# Reading the interface between a nanobody and a bacterial Hpt protein

The target is a bacterial protein containing an Hpt (histidine phosphotransfer) domain. The site is a helical surface that mixes arginines and glutamines with hydrophobic and acidic side chains.

Target sequence: MTGNVTVLRPKDSIRQDSAPVVAIYRDLGTAQAEQVVTRALGELALTMSGLAAQVRAHDLNDLSRQLRRLQRMAGQLGMISLGAVAGDVRLCLEQGDVTAFSAVWARLIRVAERSLAPDRSLLDQML

The binder is a nanobody, which meets this surface with its three CDR loops and part of its framework.

Starting nanobody: EVQLVESGGGVVQPGGSLRLSCVASRITLSGRLMAWYRQTPGNQRDWLATILGDLAAVYADSVKGRFTVSRDNAKNTVYLQMNSLRPEDTALYYCRDFATGYWGQGTLVTVSS

Folding the sequences together gives this model.
């Protein structure tokens, strides 16, 4: 719904919508917004780490529910690509498509690493 | 379809306490940024506090130390505990899910002597 969704650099092929984060800063002010966003990113990173550990251990119990939670968290921060790939993994689980699951899971890991990179300002400078 | 229903408002004397509840239906609150706002006549909605999951909430300076946000995921409910209430806390209180932008109908808190 927002016009702020843009892929700004070829090697940053991660789609993000700035509107949710902008709204957080607008409503809360800089200091409190930074705390909320930092905590949300930390929670997201912990969730991804837990999912990765589950998959490595071949423990797929509750994986679909945890991926839904990840999608909700990504949506809170406007992380379009991360939310989309998490949804794709859920679809692969529902369909029982083992080959697609492996490929889409690898993409989820890459997208999550790119989305959670602590030095996003340096990535912007690489243009 | 998504409903946020606030309750627990009422009339209280200065220095008193109230606990507000926000019950969500058709969405799951786990993993969502939930926030409390209030609005006085004249259409000012002021942000009060935000909570993410089980992590500690972040508060506006005007309510820090007096208001506490908590969450019960089993009941799909967010709470606002308001202590040491003042006449300037009189307002409609709303909860909000940042991702959907959905607002509840609000619950009225009146603090008067």
């Amino acid at each position: 719904m927002t016009g702020n969704v843009t892929v700004l650099r070829p090697k940053d092929s991660i789609r993000q919508d700035s509107a949710p984060v902008v709204a957080i800063y607008r409503d809360l002010g800089t200091a409190q917004a930074e705390q909320v966003v930092t905590r949300a990113l930390g929670e997201l990173a912990l969730t991804m780490s837990g999912l990765a550990a589950q998959v490595r251990a071949h423990d797929l119990n509750d994986l679909s529910r945890q991926l839904r939670r990840l999608q909700r968290m990504a949506g809170q921060l406007g992380m379009i690509s991360l939310g989309a790939v998490a949804g794709d993994v859920r679809l692969c689980l529902e369909q029982g498509d083992v080959t697609a699951f492996s490929a889409v899971w690898a993409r989820l890991i890459r997208v999550a690493e790119r989305s959670l990179a602590p030095d996003r300002s340096l990535l912007d400078q690489m243009l | 379809e998504v409903q946020l229903v606030e309750s627990g408002g009422g009339v209280v004397q200065p220095g008193g306490s109230l606990r507000l509840s926000c019950v969500a239906s058709r969405i799951t609150l786990s993993g969502r940024l939930m926030a409390w706002y209030r609005q006085t006549p004249g259409n000012q909605r002021d942000w009060l506090a935000t909570i993410l999951g089980d992590l500690a909430a972040v508060y506006a300076d005007s309510v820090k130390g007096r208001f506490t946000v908590s969450r019960d995921n089993a009941k799909n409910t967010v709470y606002l505990q308001m202590n040491s209430l003042r006449p300037e806390d009189t307002a409609l209180y709303y909860c909000r899910d940042f991702a959907t932008g959905y607002w509840g109908q609000g619950t009225l808190v009146t603090v008067s002597s």

Residues are numbered sequentially along each chain, not by an antibody scheme. Every structure and outcome here is a model's prediction, and none has been checked in the lab. Each trial makes one mutation in the template, meaning the best design so far.

## 1. What does V58I do in CDR2?

V58I is predicted to impair binding severely. The binder's valine rests against target Q32, Q35 and V36, and with isoleucine the model finds no reliable way to place the nanobody. The residues differ by just one carbon, which suggests a spot with little spare room.

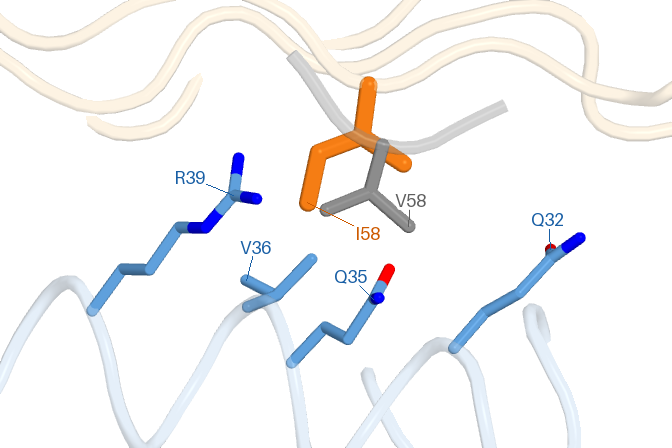
V58I beside target Q32, Q35, V36 and R39, with the old side chain in gray, the new one in orange and target residues in blue. Throughout, dashed lines are the polar contacts of just the one model drawn; a bond that most other predictions lack is treated as absent in the text.

## 2. How does A99D fare in CDR3?

With A99D, the nanobody is far less likely to bind, by the model. The alanine lies against target Q76, whereas the aspartate variant has no dependable pose. A carboxylate is costly to pull out of water, and it may find nothing here to compensate.

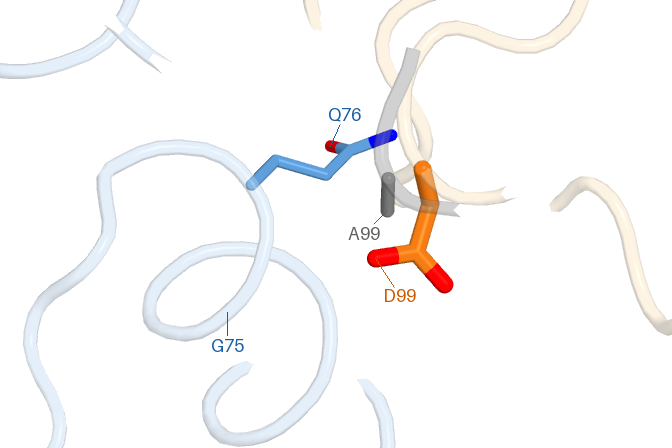
A99D with target G75 and Q76.

## 3. What happens with G31I in CDR1?

G31I is expected to hurt badly. The glycine only grazes target R69, R72, M73 and Q76, and the isoleucine variant cannot be placed with confidence. A branched side chain may crowd the helix, or the loop may need a backbone shape that glycine adopts more easily.

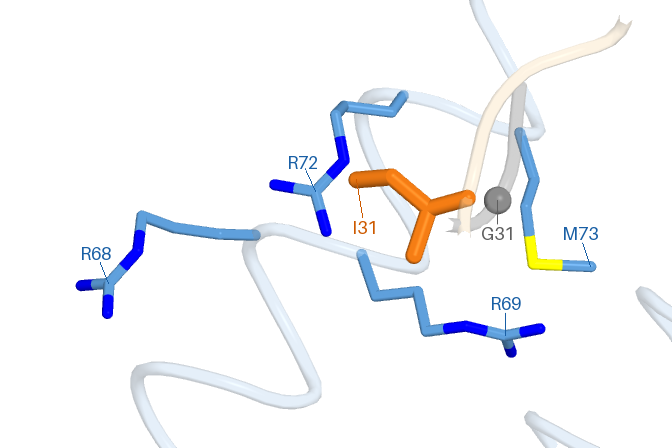
G31I laid onto the template's pose, with target R68, R69, R72 and M73.

## 4. Does Y59F change anything?

Y59F leaves the score about level, so the template stays. Either ring at this CDR2 position just brushes target Q32, suggesting that the tyrosine hydroxyl contributes little. A hydrogen bond appears between the binder's G53 backbone and target E43, without a clear gain overall.

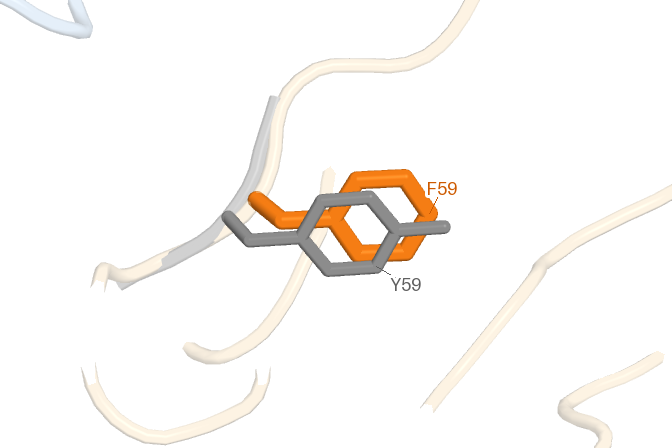
Y59F, with no target residue near enough to be drawn.

## 5. What is the effect of L52R in CDR2?

L52R is far inferior by the score. The leucine leans on target R39, and with arginine the model loses confidence in the complex. Trading a hydrophobic contact for a positive charge beside another arginine is a plausible cause, even with target E43 nearby.

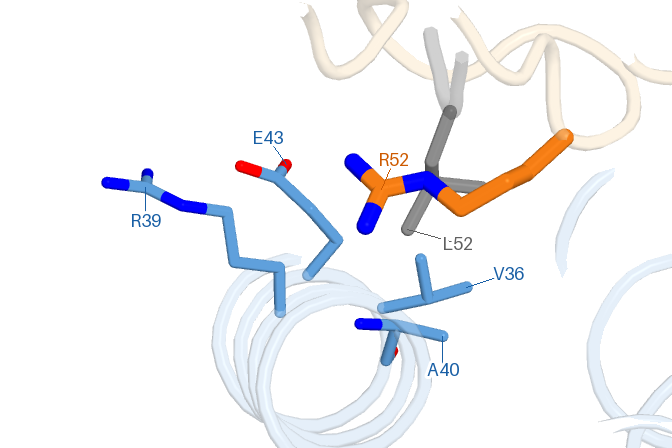
L52R with target V36, R39, A40 and E43.

## 6. How does S30D play out in CDR1?

S30D is predicted to improve binding and becomes the template. The serine hydrogen-bonds to target R72 through its backbone. Aspartate keeps that bond, and also lies against target R69 and forms a salt bridge with it. The gain probably comes from matching an acid to this positive patch.

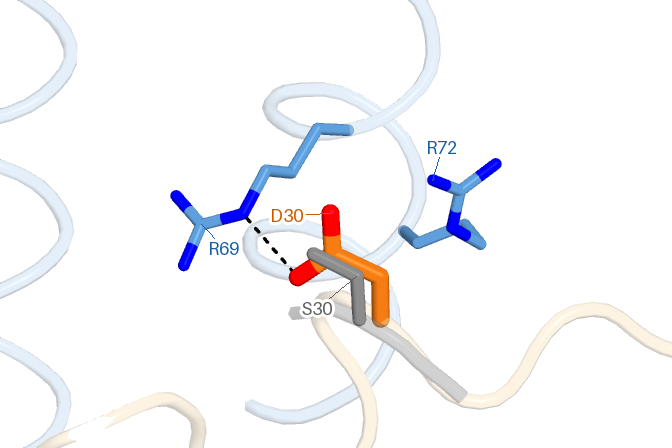
S30D with target R69 and R72.

## 7. What follows from D30G?

The model makes D30G much less likely to bind, and the aspartate stays. Glycine cannot supply the salt bridge to target R69, and no trustworthy pose remains. Serine gave a pose without that bridge, though, so charge is unlikely to be the whole story. Glycine may also loosen the backbone that bonds to target R72.

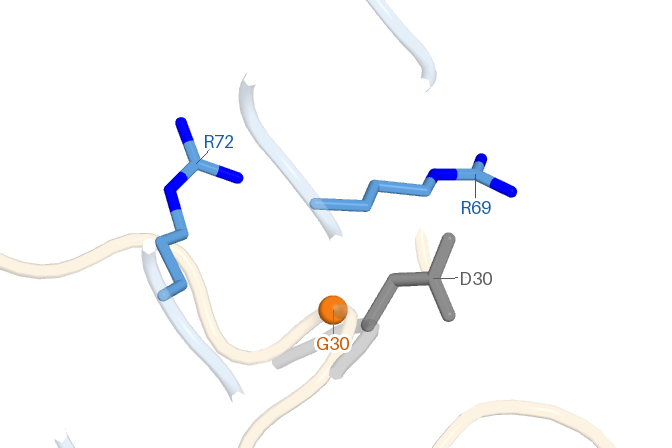
D30G with target R69 and R72.

## 8. What does T50S do in CDR2?

T50S is expected to hurt. Threonine packs against target V36, while serine makes only glancing contact with V36 and L28. The missing methyl group probably matters on this hydrophobic patch, and a new contact between binder L33 and target I24 does not make up the difference.

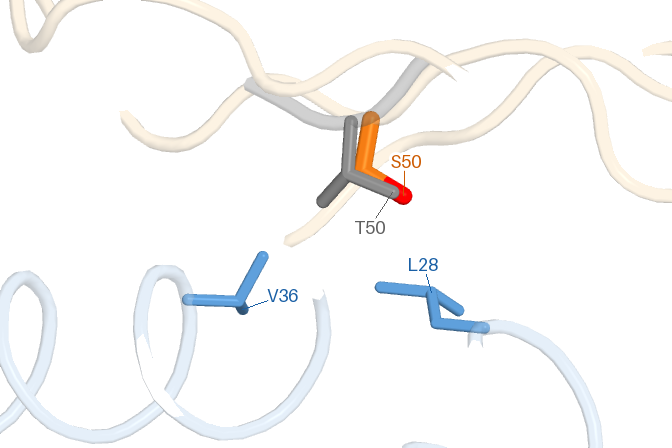
T50S with target L28 and V36.

## 9. How does F98I fare in CDR3?

By the score, F98I is inferior. The phenylalanine ring sits on target I24, which isoleucine scarcely reaches, and the binder's framework Y37 also stops packing against target D27. Being hydrophobic seems insufficient here without the ring's reach and breadth.

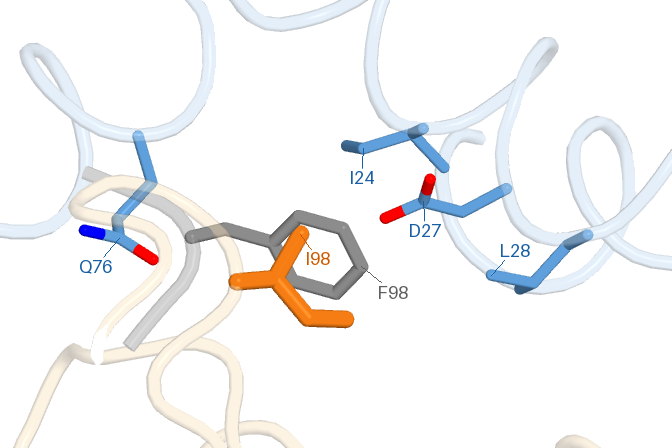
F98I with target I24, D27, L28 and Q76.

## 10. What happens with R96H in CDR3?

R96H is predicted to impair binding sharply. The arginine forms a salt bridge with target D27, despite lying near the like charge of target R26. Histidine is shorter and mostly neutral, and its variant has no convincing pose. That points to the salt bridge as an anchor.

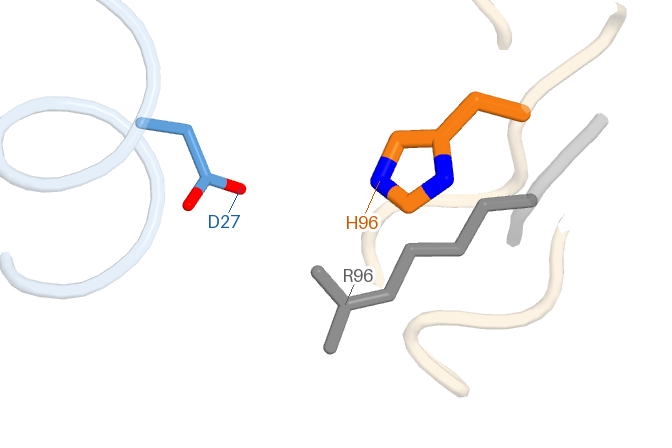
R96H with target D27.

## 11. What is the effect of L55Y in CDR2?

L55Y is about as likely to bind as the template, by the model, and is not kept. Leucine touches target R39 and E43, but tyrosine holds no consistent contact. The backbone hydrogen bond from binder A56 to target R39 disappears too. These contacts appear dispensable.

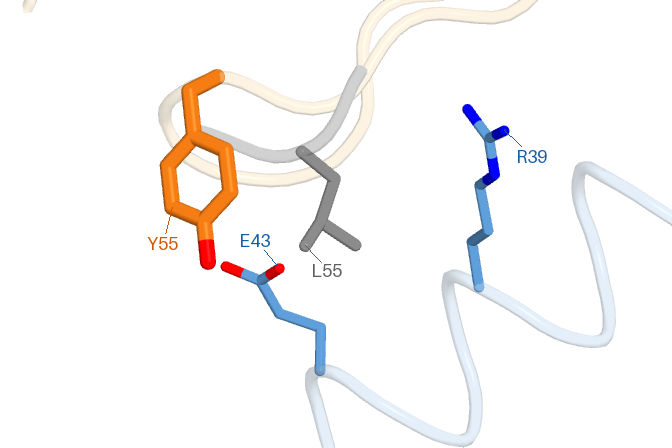
L55Y with target R39 and E43.

## 12. How does A99L play out in CDR3?

A99L is superior by the score and joins S30D in the template. Where alanine meets only target Q76, leucine spreads across R72, G75 and Q76. Binder G31 gains a backbone hydrogen bond to Q76, while binder R32 stops packing on it. Target G75 has no side chain, so it plausibly leaves room for a larger nonpolar group to settle against the helix.

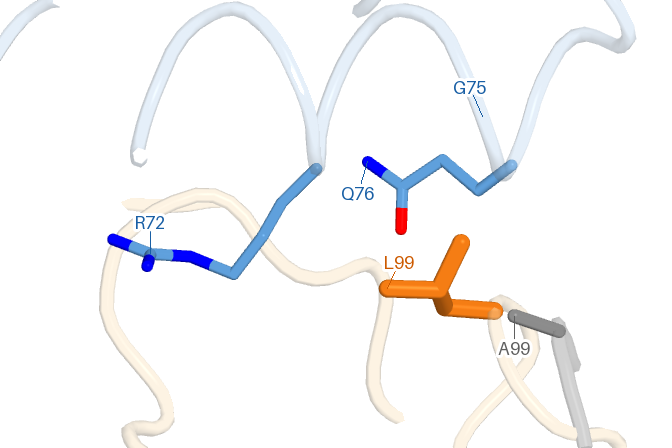
A99L with target R72, G75 and Q76.

## 13. What follows from L99G?

L99G is expected to hurt, so leucine stays. Glycine gives up the packing on target R72 and G75 and hardly touches Q76. Binder R32 returns to Q76, but binder G31 loses its bond there and binder L52 slips off target E43. Taken with the alanine and aspartate results, this suggests that position 99 rewards nonpolar bulk.

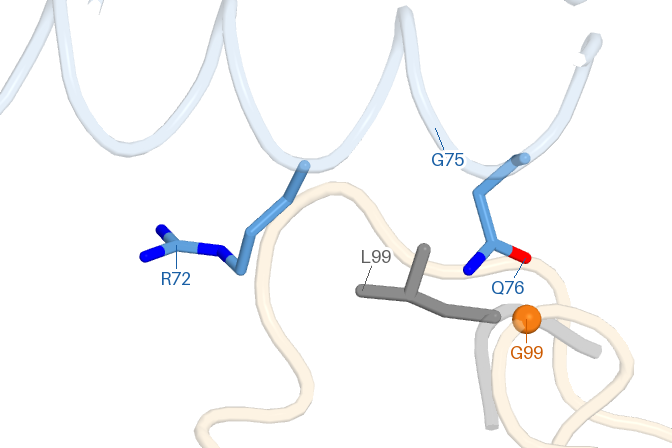
L99G with target R72, G75 and Q76.

## 14. What does L52W do in CDR2?

The model rates L52W less likely to bind. In this template, leucine contacts target A40 and E43, while tryptophan reaches V36, A40, Q76 and L77. Binder L33 and L55 pick up contacts with target I24 and A40, respectively.

However, binder T28 loses its packing on target R72, L33 on Q76, and T50 on V36. The large ring seems to win its contacts by displacing other parts of the binder.

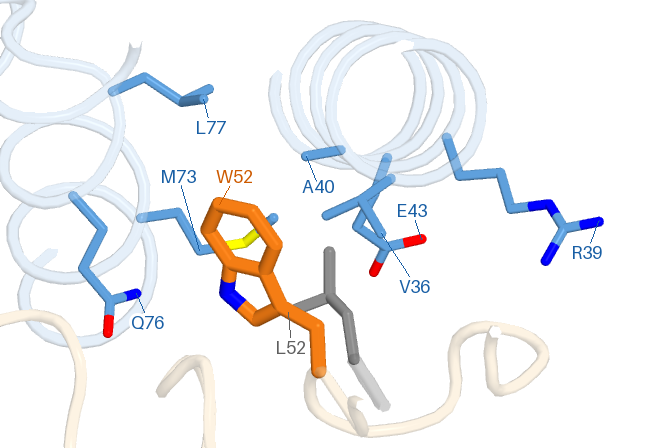
L52W with target V36, R39, A40, E43, M73, Q76 and L77.

## 15. How does A56S fare in CDR2?

A56S is expected to help and is carried forward with S30D and A99L. The serine itself does not explain why: alanine makes a backbone hydrogen bond to target R39, whereas serine only skims that residue.

Around it, the backbones of binder G53 and D54 gain hydrogen bonds to target E43. Binder L52 shifts from E43 to R39, and binder L55 and V58 stop packing on R39. The benefit may come from this resettling of the loop, although the G53 bond also appeared with Y59F and brought no clear gain.

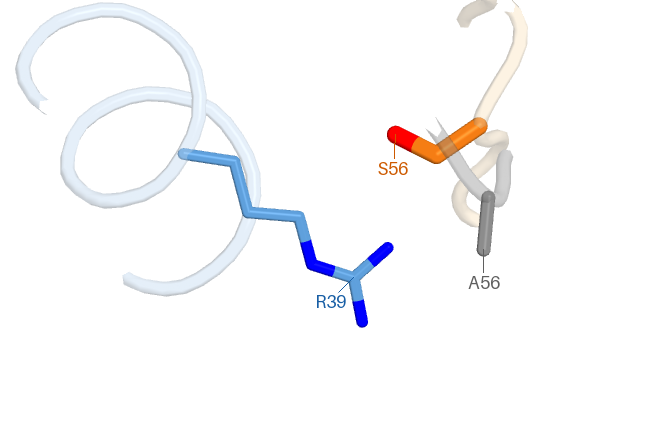
A56S with target R39.

## 16. What happens with R32N in CDR1?

R32N has little effect on predicted binding, and the template is unchanged. The binder's arginine packs against target R72 despite their shared positive charge. Asparagine keeps the packing and adds a hydrogen bond, and the backbone of binder T28 also bonds to R72. The chemistry looks more favorable, but the contacts do not explain why no gain follows.

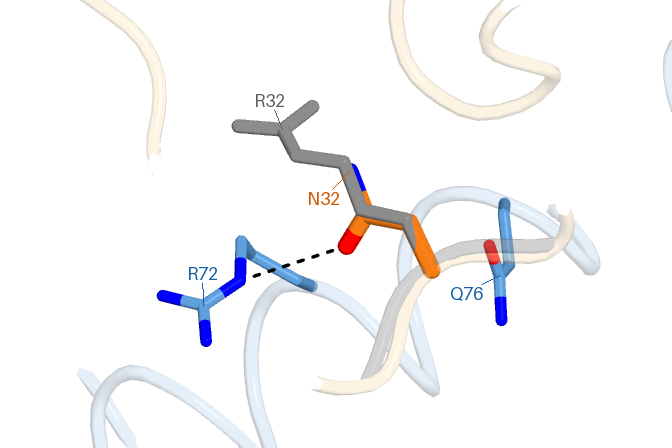
R32N with target R72 and Q76.

## 17. What is the effect of T28S in CDR1?

T28S comes out roughly even by the score, so threonine stays. It rests on target R72, which serine touches only lightly. The same methyl loss is costly at binder position 50, perhaps because that residue faces a valine while this one faces a flexible, charged side chain.

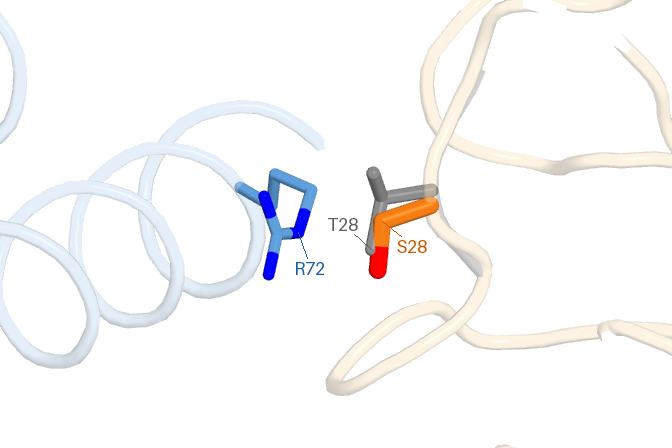
T28S with target R72.

## 18. How does L33S play out in CDR1?

L33S is predicted to impair binding. Serine keeps the backbone hydrogen bond to target Q76 but loses leucine's packing on V36 and Q76. Binder G31 also loses its bond to Q76, and binder L99 comes off target R72.

Binder R32 and D97 make new contacts with Q76, while binder R96 moves close to the like-charged target R26. The new contacts apparently cannot replace a well-fitted hydrophobic side chain.

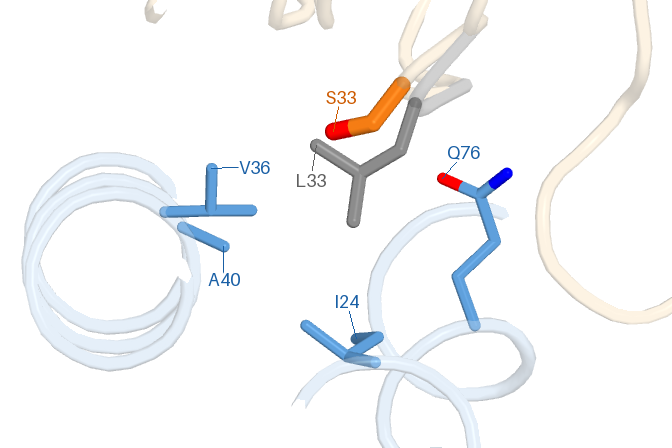
L33S with target I24, V36, A40 and Q76.

## 19. What follows from L33F?

L33F is inferior by the score, and leucine stays. Phenylalanine keeps the backbone bond and packing at target Q76, and trades V36 for I24, A40 and L77. Binder R32 gains contact with Q76, and binder L52 with V36.

As with serine, though, the G31 bond to target Q76 and the L99 contact with target R72 vanish. Since a smaller and a larger residue cause the same losses, leucine may be the size that keeps the neighboring contacts aligned.

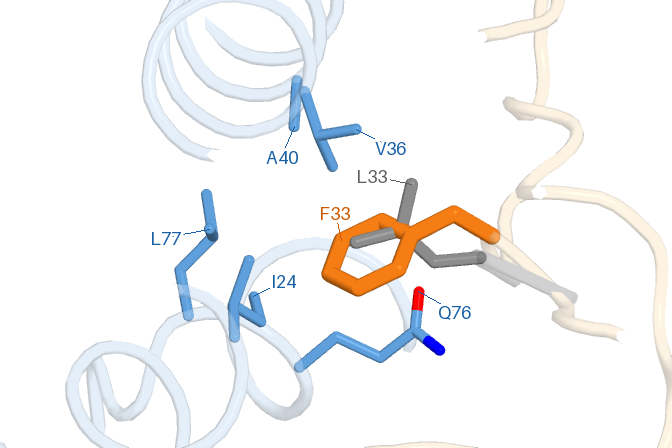
L33F with target I24, V36, A40, Q76 and L77.

## The resulting design

The best design carries S30D + A56S + A99L. It is far superior to the starting nanobody by the score, and the model is confident in its interface.

Final nanobody: EVQLVESGGGVVQPGGSLRLSCVASRITLDGRLMAWYRQTPGNQRDWLATILGDLSAVYADSVKGRFTVSRDNAKNTVYLQMNSLRPEDTALYYCRDFLTGYWGQGTLVTVSS

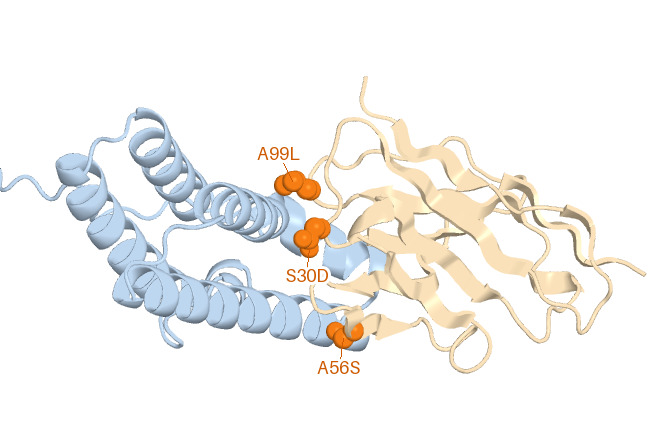
The final complex, with the target in pale blue, the binder in pale orange and the side chains that differ from the start as orange spheres.

## What this target wants from a binder

The predictions favor charge where it has a partner: binder D30 against target R69, and binder R96 against target D27. The framework supports this region of the interface, with Y37 bonding to target D27 and W47 lying on target L28 and Q32, though neither is varied here.

They also favor closely fitted nonpolar packing. Binder L33, T50 and V58 gather around target V36, F98 covers I24, L52 rests on R39 and A40, and L99 spans R72, G75 and Q76.

Backbone hydrogen bonds complete the modelled interface, linking CDR1 to target R72 and Q76, and CDR2 to R39 and E43. Glycine is preferred over isoleucine at binder position 31, and serine over alanine at 56, possibly for loop shape. Positions 28, 32, 55 and 59 tolerate the substitutions tried.

The predictions argue against extra bulk at binder positions 31, 33, 52 and 58, and against smaller side chains at 33, 50 and 98. They also disfavor glycine at 30 or 99, histidine at 96, arginine at 52 and aspartate at 99. Above all, they favor side chains that fit without disturbing their neighbors' contacts.